A lone tyrosine stands among the aspartates and glutamates of one surface patch of CyaY, an iron donor protein from Porticoccus. It is the only aromatic side chain in a site that runs from a helix, through a short loop, onto a strand. The binder is a nanobody (VHH) of 113 residues. Every structure and binding effect described here comes from calculation, not from experiment.

Target sequence: MTEIGFTQLADELMLSVEDAIEGSGLDIDYESTGGVLTLTIEAENSKVIVSRQRAMSQVWLAARSGGFYLDHHDQNWRCTTTGETFEALLNRVCREQGAGEQEVFERSNG

Starting nanobody: DVQLQASGGGSVQAGGSLRLSCVASQNLLIFRKLGWYRQVPGSQRERVALINRYGTFYAGSVEGRFTISRDNAKNSIYLQMNNLKPEDSAVYYCRAYRSSGYWGQGTQVTVSS

In silico complex, binder last:
């Protein structure tokens, strides 16, 4: 994957997080600077941080439960250690950190 | 700089209604989301209503009783509160968010049984 291609895909992912938060109605604030997206889950004032890791063409996700690297494969971002998609991983860590039962990314039924 | 001025609080009997208003110093269209929060002393603030480009969202405890709305011409956000209950007593805050959040001053709502 080219460095430009990686950056575009990672930025699209981060924008999709912002859109998903707004569509969910969850009380999560976000701030994006320099390839770092910081989520604040207001119920517990807890944070989830998503950032580009250009050197390895990976996305990093930092949560209370730990740090996770994700690789892009076949139009999906997947955690290298757990195998979760980015969407599943983000839903899980947000739930663990006070977001409640509503998911950031709604699961497809079809 | 963004300033928000909340008003419309007061005392009311259970089952009554109140309408809160919040006037912004800036055009509401610059904000990504607008909301109302409430806080009881000793507790964290909780969001009761949100309006964004996807629509409106409510806390379960107020759904069907509260309505958030906006009037862009007046730079104003409203919370219509119907069928009020004693547990709705709190200080209510409006909030507007663009890349950071801006808070209004609180307005006290007291619901007596």
């Amino acid at each position: 994957m080219t460095e430009i291609g990686f950056t575009q895909l990672a930025d699209e992912l981060m924008l999709s997080v912002e859109d998903a938060i707004e569509g969910s109605g969850l009380d999560i604030d976000y701030e994006s600077t320099g390839g770092v997206l910081t989520l604040t889950i207001e119920a517990e004032n807890s944070k989830v941080i998503v950032s580009r890791q250009r050197a390895m063409s990976q996305v990093w996700l930092a949560a209370r439960s730990g740090g996770f690297y994700l690789d892009h494969h076949d139009q999906n971002w997947r955690c290298t250690t757990t195998g979760e998609t980015f969407e599943a991983l983000l839903n899980r860590v947000c739930r663990e950190q006070g977001a409640g039962e509503q998911e950031v990314f709604e699961r497809s039924n079809g | 700089d963004v300033q928000l001025q909340a008003s419309g609080g007061g005392s009311v009997q259970a089952g009554g209604s109140l309408r809160l208003s919040c006037v912004a110093s800036q055009n509401l269209l610059i904000f990504r989301k607008l909301g109302w929060y409430r806080q009881v002393p000793g507790s964290q603030r909780e969001r009761v209503a949100l309006i964004n480009r996807y629509g409106t969202f409510y806390a379960g405890s107020v759904e069907g009783r509260f309505t958030i709305s906006r009037d862009n011409a007046k730079n104003s956000i409203y919370l219509q509160m119907n069928n009020l209950k004693p547990e709705d007593s709190a200080v209510y805050y409006c909030r507007a968010y663009r890349s950071s959040g801006y808070w209004g001053q609180g307005t006290q709502v007291t619901v007596s049984s």

Residues are numbered sequentially along each chain, not by an antibody scheme. The target's helix presents E18, D19, E22, G23 and S24, the loop G25, L26 and D27, and the strand D29 and the tyrosine, Y30.

In the starting model, the nanobody's R32 and K33 (CDR1) form salt bridges with E18 and D29 respectively. CDR2 lies along the helix and loop, framework residues Y37 and R47 meet the loop, and R95 and Y97 (CDR3) face the strand. Each candidate is built on, and compared with, the working design, which is the best one so far.

## Candidate 1: K33Q and Y97W

With K33Q in CDR1 and Y97W in CDR3, predicted affinity increases. K33 gives up its salt bridge with the target's D29 and its hydrogen bond to the backbone of target I28, and the glutamine rests against E22 instead. Y97 lay against D29 and Y30 and bonded to the Y30 backbone, whereas the tryptophan hydrogen-bonds to D29. The binder's R32 also settles against E18.

Losing a salt bridge is evidently affordable here, perhaps because the binder's R95 also pairs with D29. Neither substitution can take the credit alone, and both enter the working design.

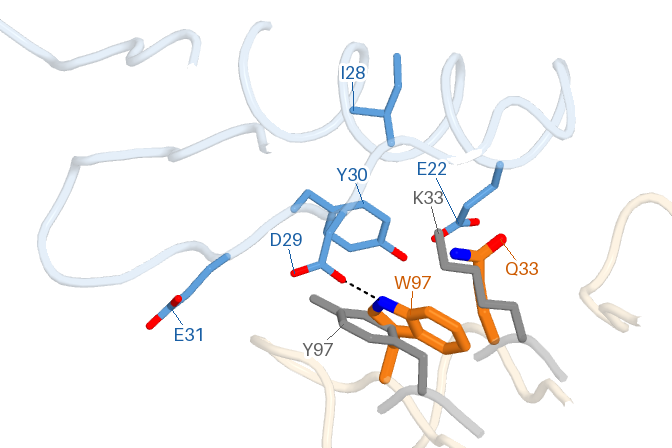
Y97W and K33Q near E22, D29 and Y30, with old side chains in gray, new ones in orange and target residues in blue. Throughout, dashed lines are the polar contacts of just the one model drawn; some don't hold up in repeat predictions, and the text doesn't count them.

## Candidate 2: R32V and R98Y

Computed binding goes down sharply when R32V in CDR1 is paired with R98Y in CDR3. In the working design, R32 forms salt bridges with the target's E18, D19 and E22. Valine is short and uncharged, and only grazes E22 and Y30. Position 98 has no lasting target contact with either residue, so the missing charge at 32 is the likelier cause. Both arginines stay.

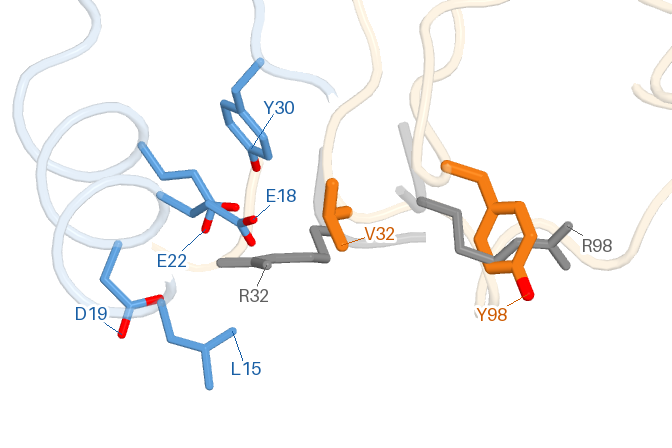
R32V and R98Y, shown with the target's E18, D19, E22 and Y30.

## Candidate 3: Y54N and R95N

Y54N in CDR2 and R95N in CDR3 make a much poorer predicted binder. The ring of Y54 lay against the target's E22 and G23, and R95 paired with D29. The candidate cannot be placed reliably on the target, so its new contacts are unknown. Asparagine offers neither a broad ring nor a charge, and either loss could matter. The pair is dropped.

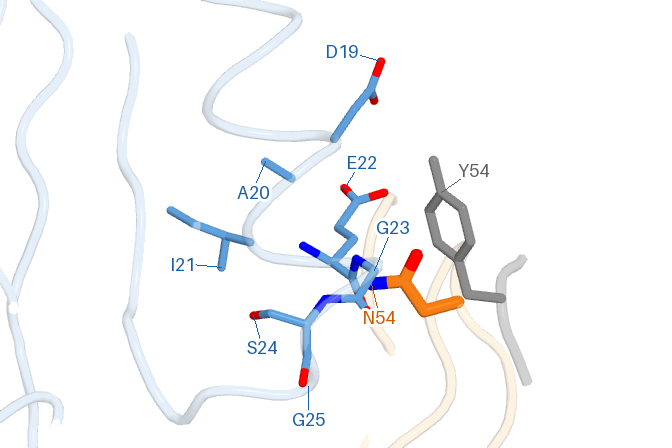
Y54N laid onto the earlier design's pose, beside the target's E22 and G23.

## Candidate 4: L29S and W97K

The combination of L29S in CDR1 and W97K in CDR3 is predicted to stabilize the complex. Where the tryptophan hydrogen-bonded to the target's D29, lysine forms a salt bridge with it, bonds to the Y30 backbone and lies along Y30. A hydrocarbon stem with a charged tip suits an aromatic ring next to an aspartate.

Elsewhere, the binder's Q33 loses touch with E22, and Y37 loses its hydrogen bond to D27. Binder position 29 stays clear of the target, so lysine probably drives the gain, though an indirect effect of serine is possible. Both are carried forward.

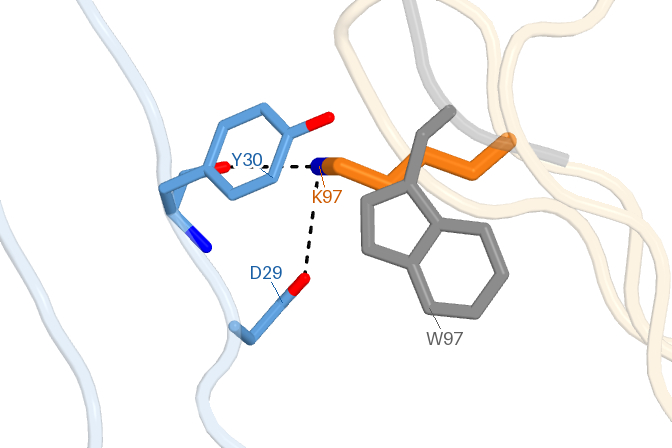
W97K beside the target's D29 and Y30.

## Candidate 5: R98G and G101S

R98G and G101S, both in CDR3, leave predicted affinity essentially unchanged. Neither position holds a contact with the target before or after. The binder's Q33 returns to E22, while R32 stops resting on Y30. Positive charge seems to count for little when it has no partner, even against an acidic target. The working design stays as it is.

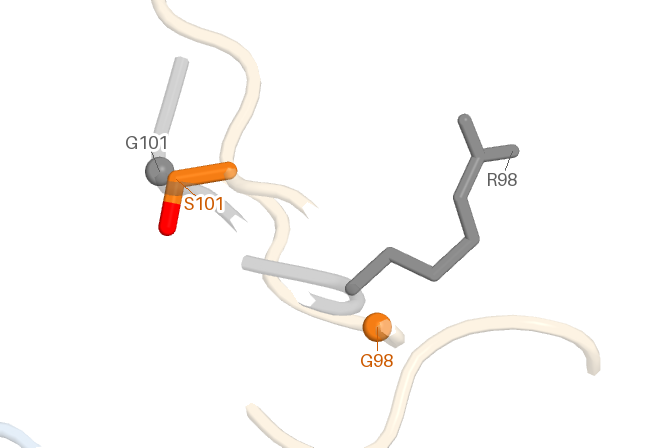
G101S and R98G, with no target residue close enough to be drawn.

## Candidate 6: R95E and S100A

Carrying R95E and S100A in CDR3, this candidate scores far below the working design. R95 formed a salt bridge with the target's D29, whereas S100 only brushed E31. No dependable bound arrangement emerges. Glutamate would put a negative charge opposite D29, which makes the reversal at 95 the more plausible cause. Neither substitution is kept.

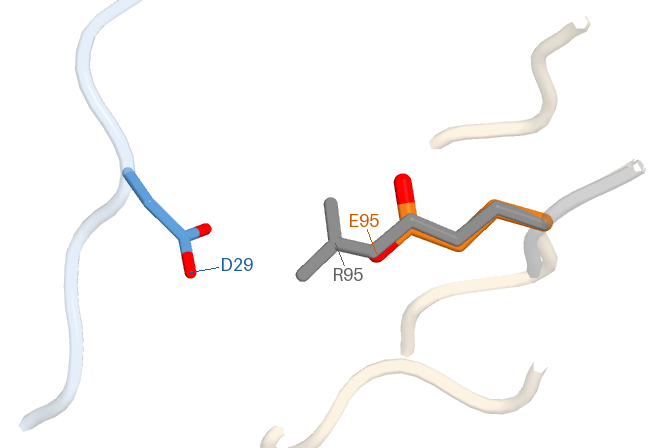
R95E laid onto the earlier design's pose, facing the target's D29.

## Candidate 7: F57M and K97G

F57M in CDR2 together with K97G in CDR3 is predicted to destabilize the complex severely. F57 covered the target's G25, where the absence of a side chain lets a flat ring approach the backbone. K97 engaged D29 and Y30. Methionine is more flexible than the ring, and glycine removes the lysine side chain altogether while loosening the loop. The candidate's position on the target is too uncertain to separate these effects, and it is set aside.

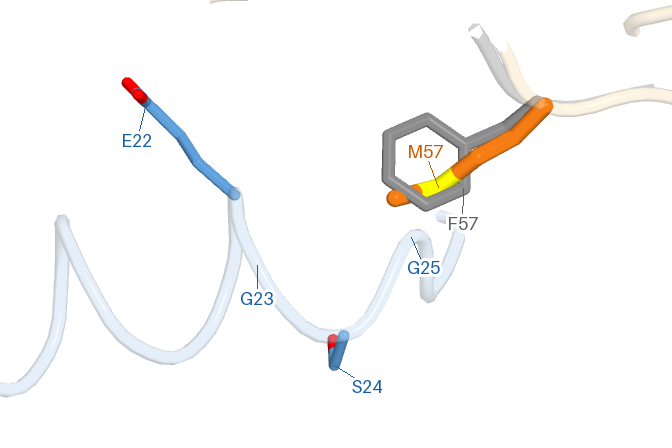
F57M near the target's G23, S24 and G25.

## Candidate 8: L28I and R53K

Computed binding goes up with L28I in CDR1 and R53K in CDR2. R53 bridged to both D19 and E22 of the target, while lysine pairs with D19 alone. E22 now gains hydrogen bonds from the binder's Q33 and N52, and Q33 lies against it again. R32 loses its packing against Y30.

One reading is that the smaller charged group leaves room for the two amides to reach E22. Binder position 28 makes no lasting contact either way, but its contribution is not isolated. Both substitutions join the working design.

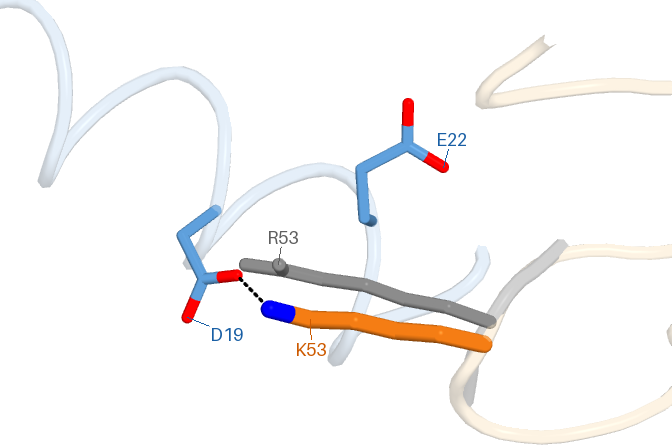
R53K with the target's D19 and E22.

## Candidate 9: K97N and S99D

Predicted affinity decreases when CDR3 takes K97N and S99D. Asparagine preserves the hydrogen bond to the target's Y30 backbone but no longer lies along that residue as lysine did. S99 had no lasting contact. Aspartate there gains a backbone-to-backbone hydrogen bond with target S32, yet brings its negative charge close to E18.

The binder's Q33 picks up contact with Y30, and both it and N52 lose hydrogen bonds to E22. These losses and the repulsion appear to outweigh the gains, and the pair is not adopted.

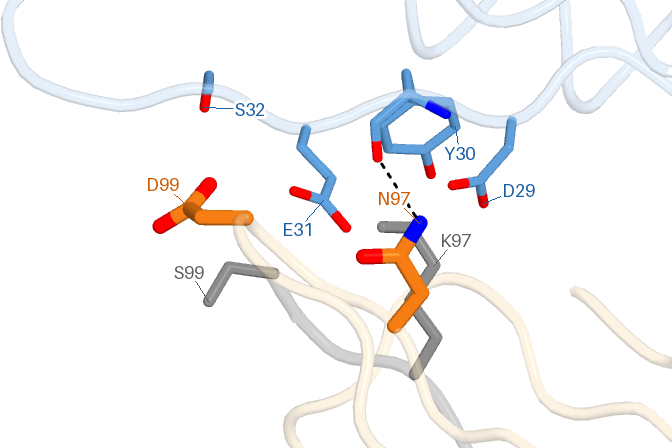
K97N and S99D near the target's D29, Y30, E31 and S32.

## Candidate 10: R32L and Y54L

Introducing R32L in CDR1 and Y54L in CDR2 sends computed binding steeply down. R32 paired with the target's E18 and hydrogen-bonded to Y30. Y54 hydrogen-bonded to D19 and spread over D19, E22 and G23. Leucine can make none of those side-chain bonds, which may be why the model finds no convincing fit. The working design is retained.

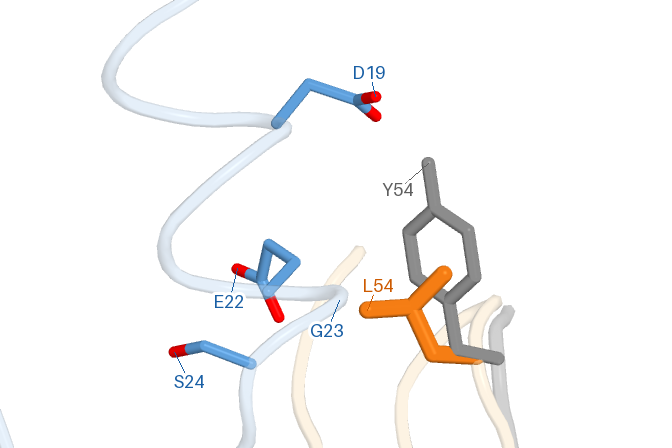
Y54L laid onto the earlier design's pose, next to the target's D19, E22 and G23.

## Candidate 11: N52Y and S99A

With N52Y in CDR2 and S99A in CDR3, the nanobody is a far poorer predicted binder. N52 sat snugly against the target's E22, bonding to both its backbone and its side chain, while S99 had no steady partner. The new complex cannot be modelled with confidence. A tyrosine is probably too bulky to stand in for the small amide. Both substitutions are discarded.

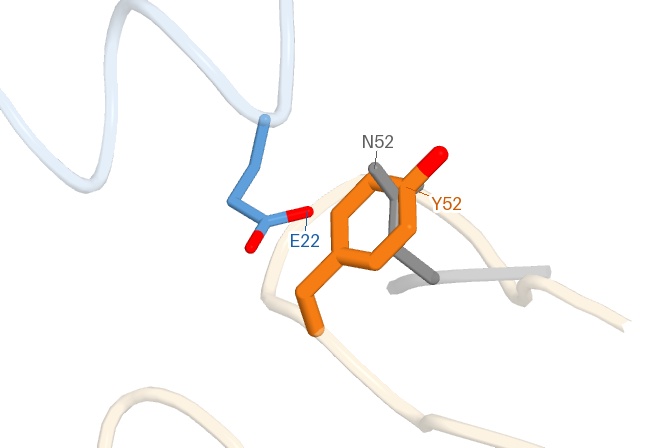
N52Y beside the target's E22.

## Candidate 12: R32Y and F57I

The candidate with R32Y in CDR1 and F57I in CDR2 scores below the working design. Tyrosine at 32 keeps no lasting hold on the target, so arginine's links to E18 and Y30 disappear. Isoleucine at 57 still covers G25, as phenylalanine did. The contacts therefore point to position 32, although they do not explain why the drop is milder than with valine or leucine there. Neither change is carried forward.

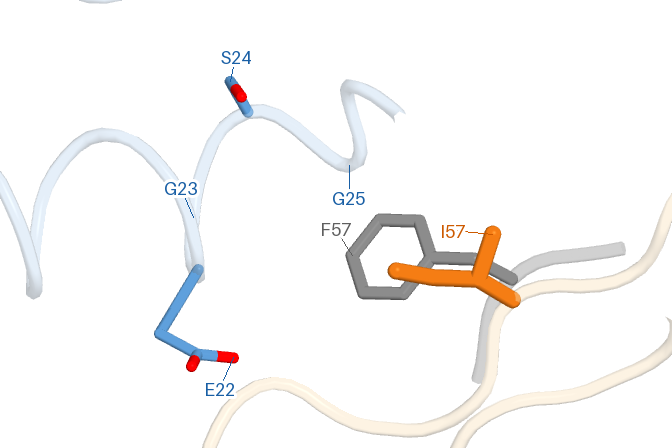
F57I with the target's G23, S24 and G25.

## Candidate 13: Y54S and S99L

Y54S in CDR2 and S99L in CDR3 bring a large decrease in predicted affinity. Y54 covered the target's D19, E22 and G23, while S99 was not part of the interface. No trustworthy placement is found. Serine keeps a hydroxyl but lacks the ring that covers the helix and carries that hydroxyl out to D19. This is the likelier explanation, though leucine at 99 may contribute. The pair is left behind.

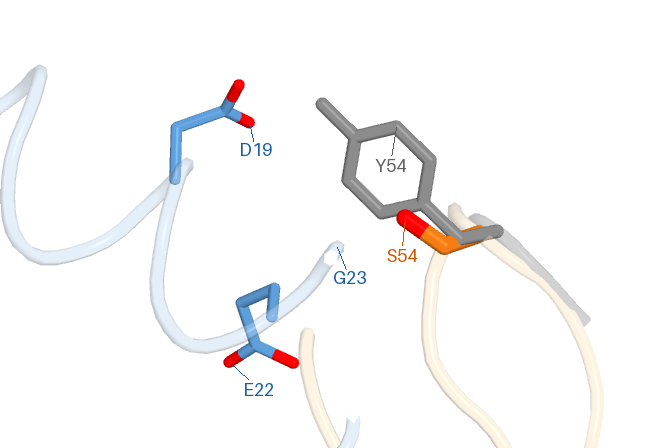
Y54S laid onto the earlier design's pose, with the target's D19, E22 and G23.

## Candidate 14: R32H and Y54E

Together, R32H in CDR1 and Y54E in CDR2 are predicted to destabilize the complex greatly. Histidine is shorter than arginine and mostly neutral, so it is a weak substitute opposite the target's E18. Glutamate would replace the ring lying over D19 and E22 with another negative charge. Both explanations are inferences, because the binding geometry is unresolved. The working design is unchanged.

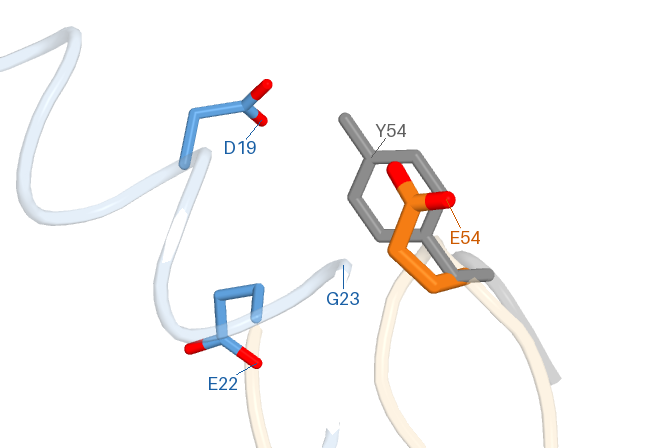
Y54E laid onto the earlier design's pose, near the target's D19, E22 and G23.

## Candidate 15: Q33E and K53L

Computed binding goes down a long way with Q33E in CDR1 and K53L in CDR2. Q33 hydrogen-bonded to the target's E22, and the similarly shaped glutamate instead sets a like charge beside it. K53 paired with D19, whereas leucine finds no steady partner. The binder's R32 also loses its salt bridge with E18, and N52 its packing and side-chain bond with E22. This suggests that the contacts along the helix support one another. Neither substitution is retained.

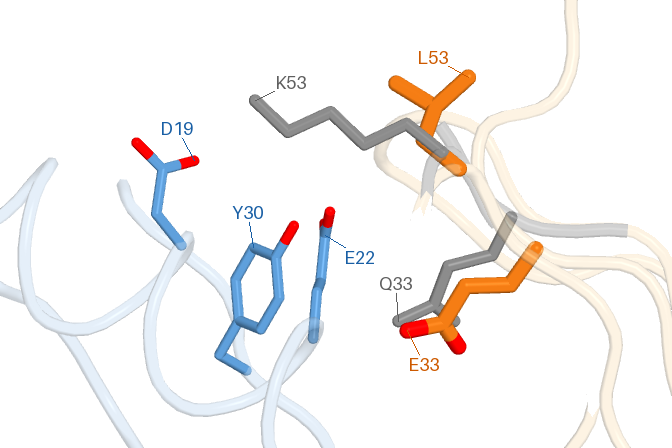
Q33E and K53L with the target's D19, E22 and Y30.

## Candidate 16: R32S and R95L

R32S in CDR1 and R95L in CDR3 yield a candidate that scores far below the working design. The arginines paired with the target's E18 on the helix and D29 on the strand, and neither replacement carries a charge. Removing both anchors plausibly explains why no credible complex is obtained. The pair is rejected.

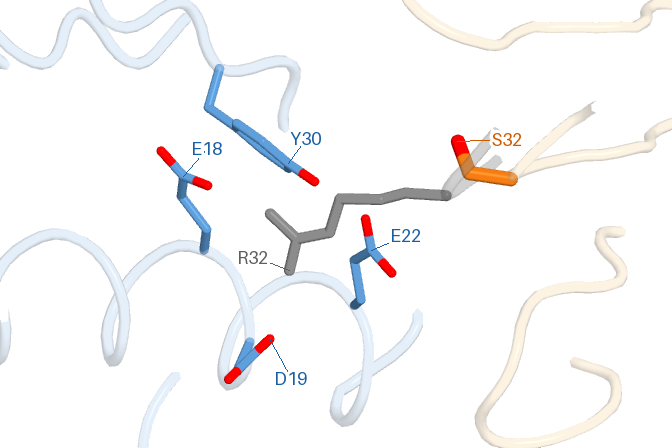
R32S near the target's E18, D19, E22 and Y30.

## The resulting design

The best design overall is candidate 8. It differs from the start by L28I, L29S, K33Q, R53K and Y97K, is a far better predicted binder, and has a confidently modelled interface.

Final nanobody: DVQLQASGGGSVQAGGSLRLSCVASQNISIFRQLGWYRQVPGSQRERVALINKYGTFYAGSVEGRFTISRDNAKNSIYLQMNNLKPEDSAVYYCRAKRSSGYWGQGTQVTVSS

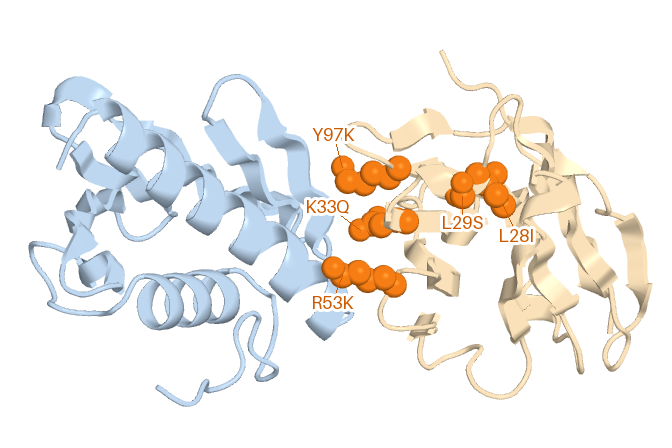
The whole final complex, with the target in pale blue, the binder in pale orange and side chains that differ from the start as orange spheres.

## What this target wants

Because substitutions always came in pairs, each preference is an inference. The predictions favor positive side chains with a definite partner: binder R32 for the target's E18, K53 for D19 and R95 for D29. At binder position 97 they favor lysine, which lies along Y30 and bonds to its backbone. Around the target's E22 they favor neutral amides, Q33 and N52.

On the helix, the models prefer tyrosine at binder position 54, covering D19, E22 and G23 while hydrogen-bonding to D19. Over the target's G25 they keep F57, although isoleucine also makes that contact. The binder's R47, never varied, holds the G25 backbone and rests against D27. Binder positions 28, 29, 98 and 101 make no lasting contact.

The predictions disfavor acidic residues at binder positions 33, 54, 95 and 99, a bulky residue at 52, and any loss of the arginines at 32 and 95 or the tyrosine at 54.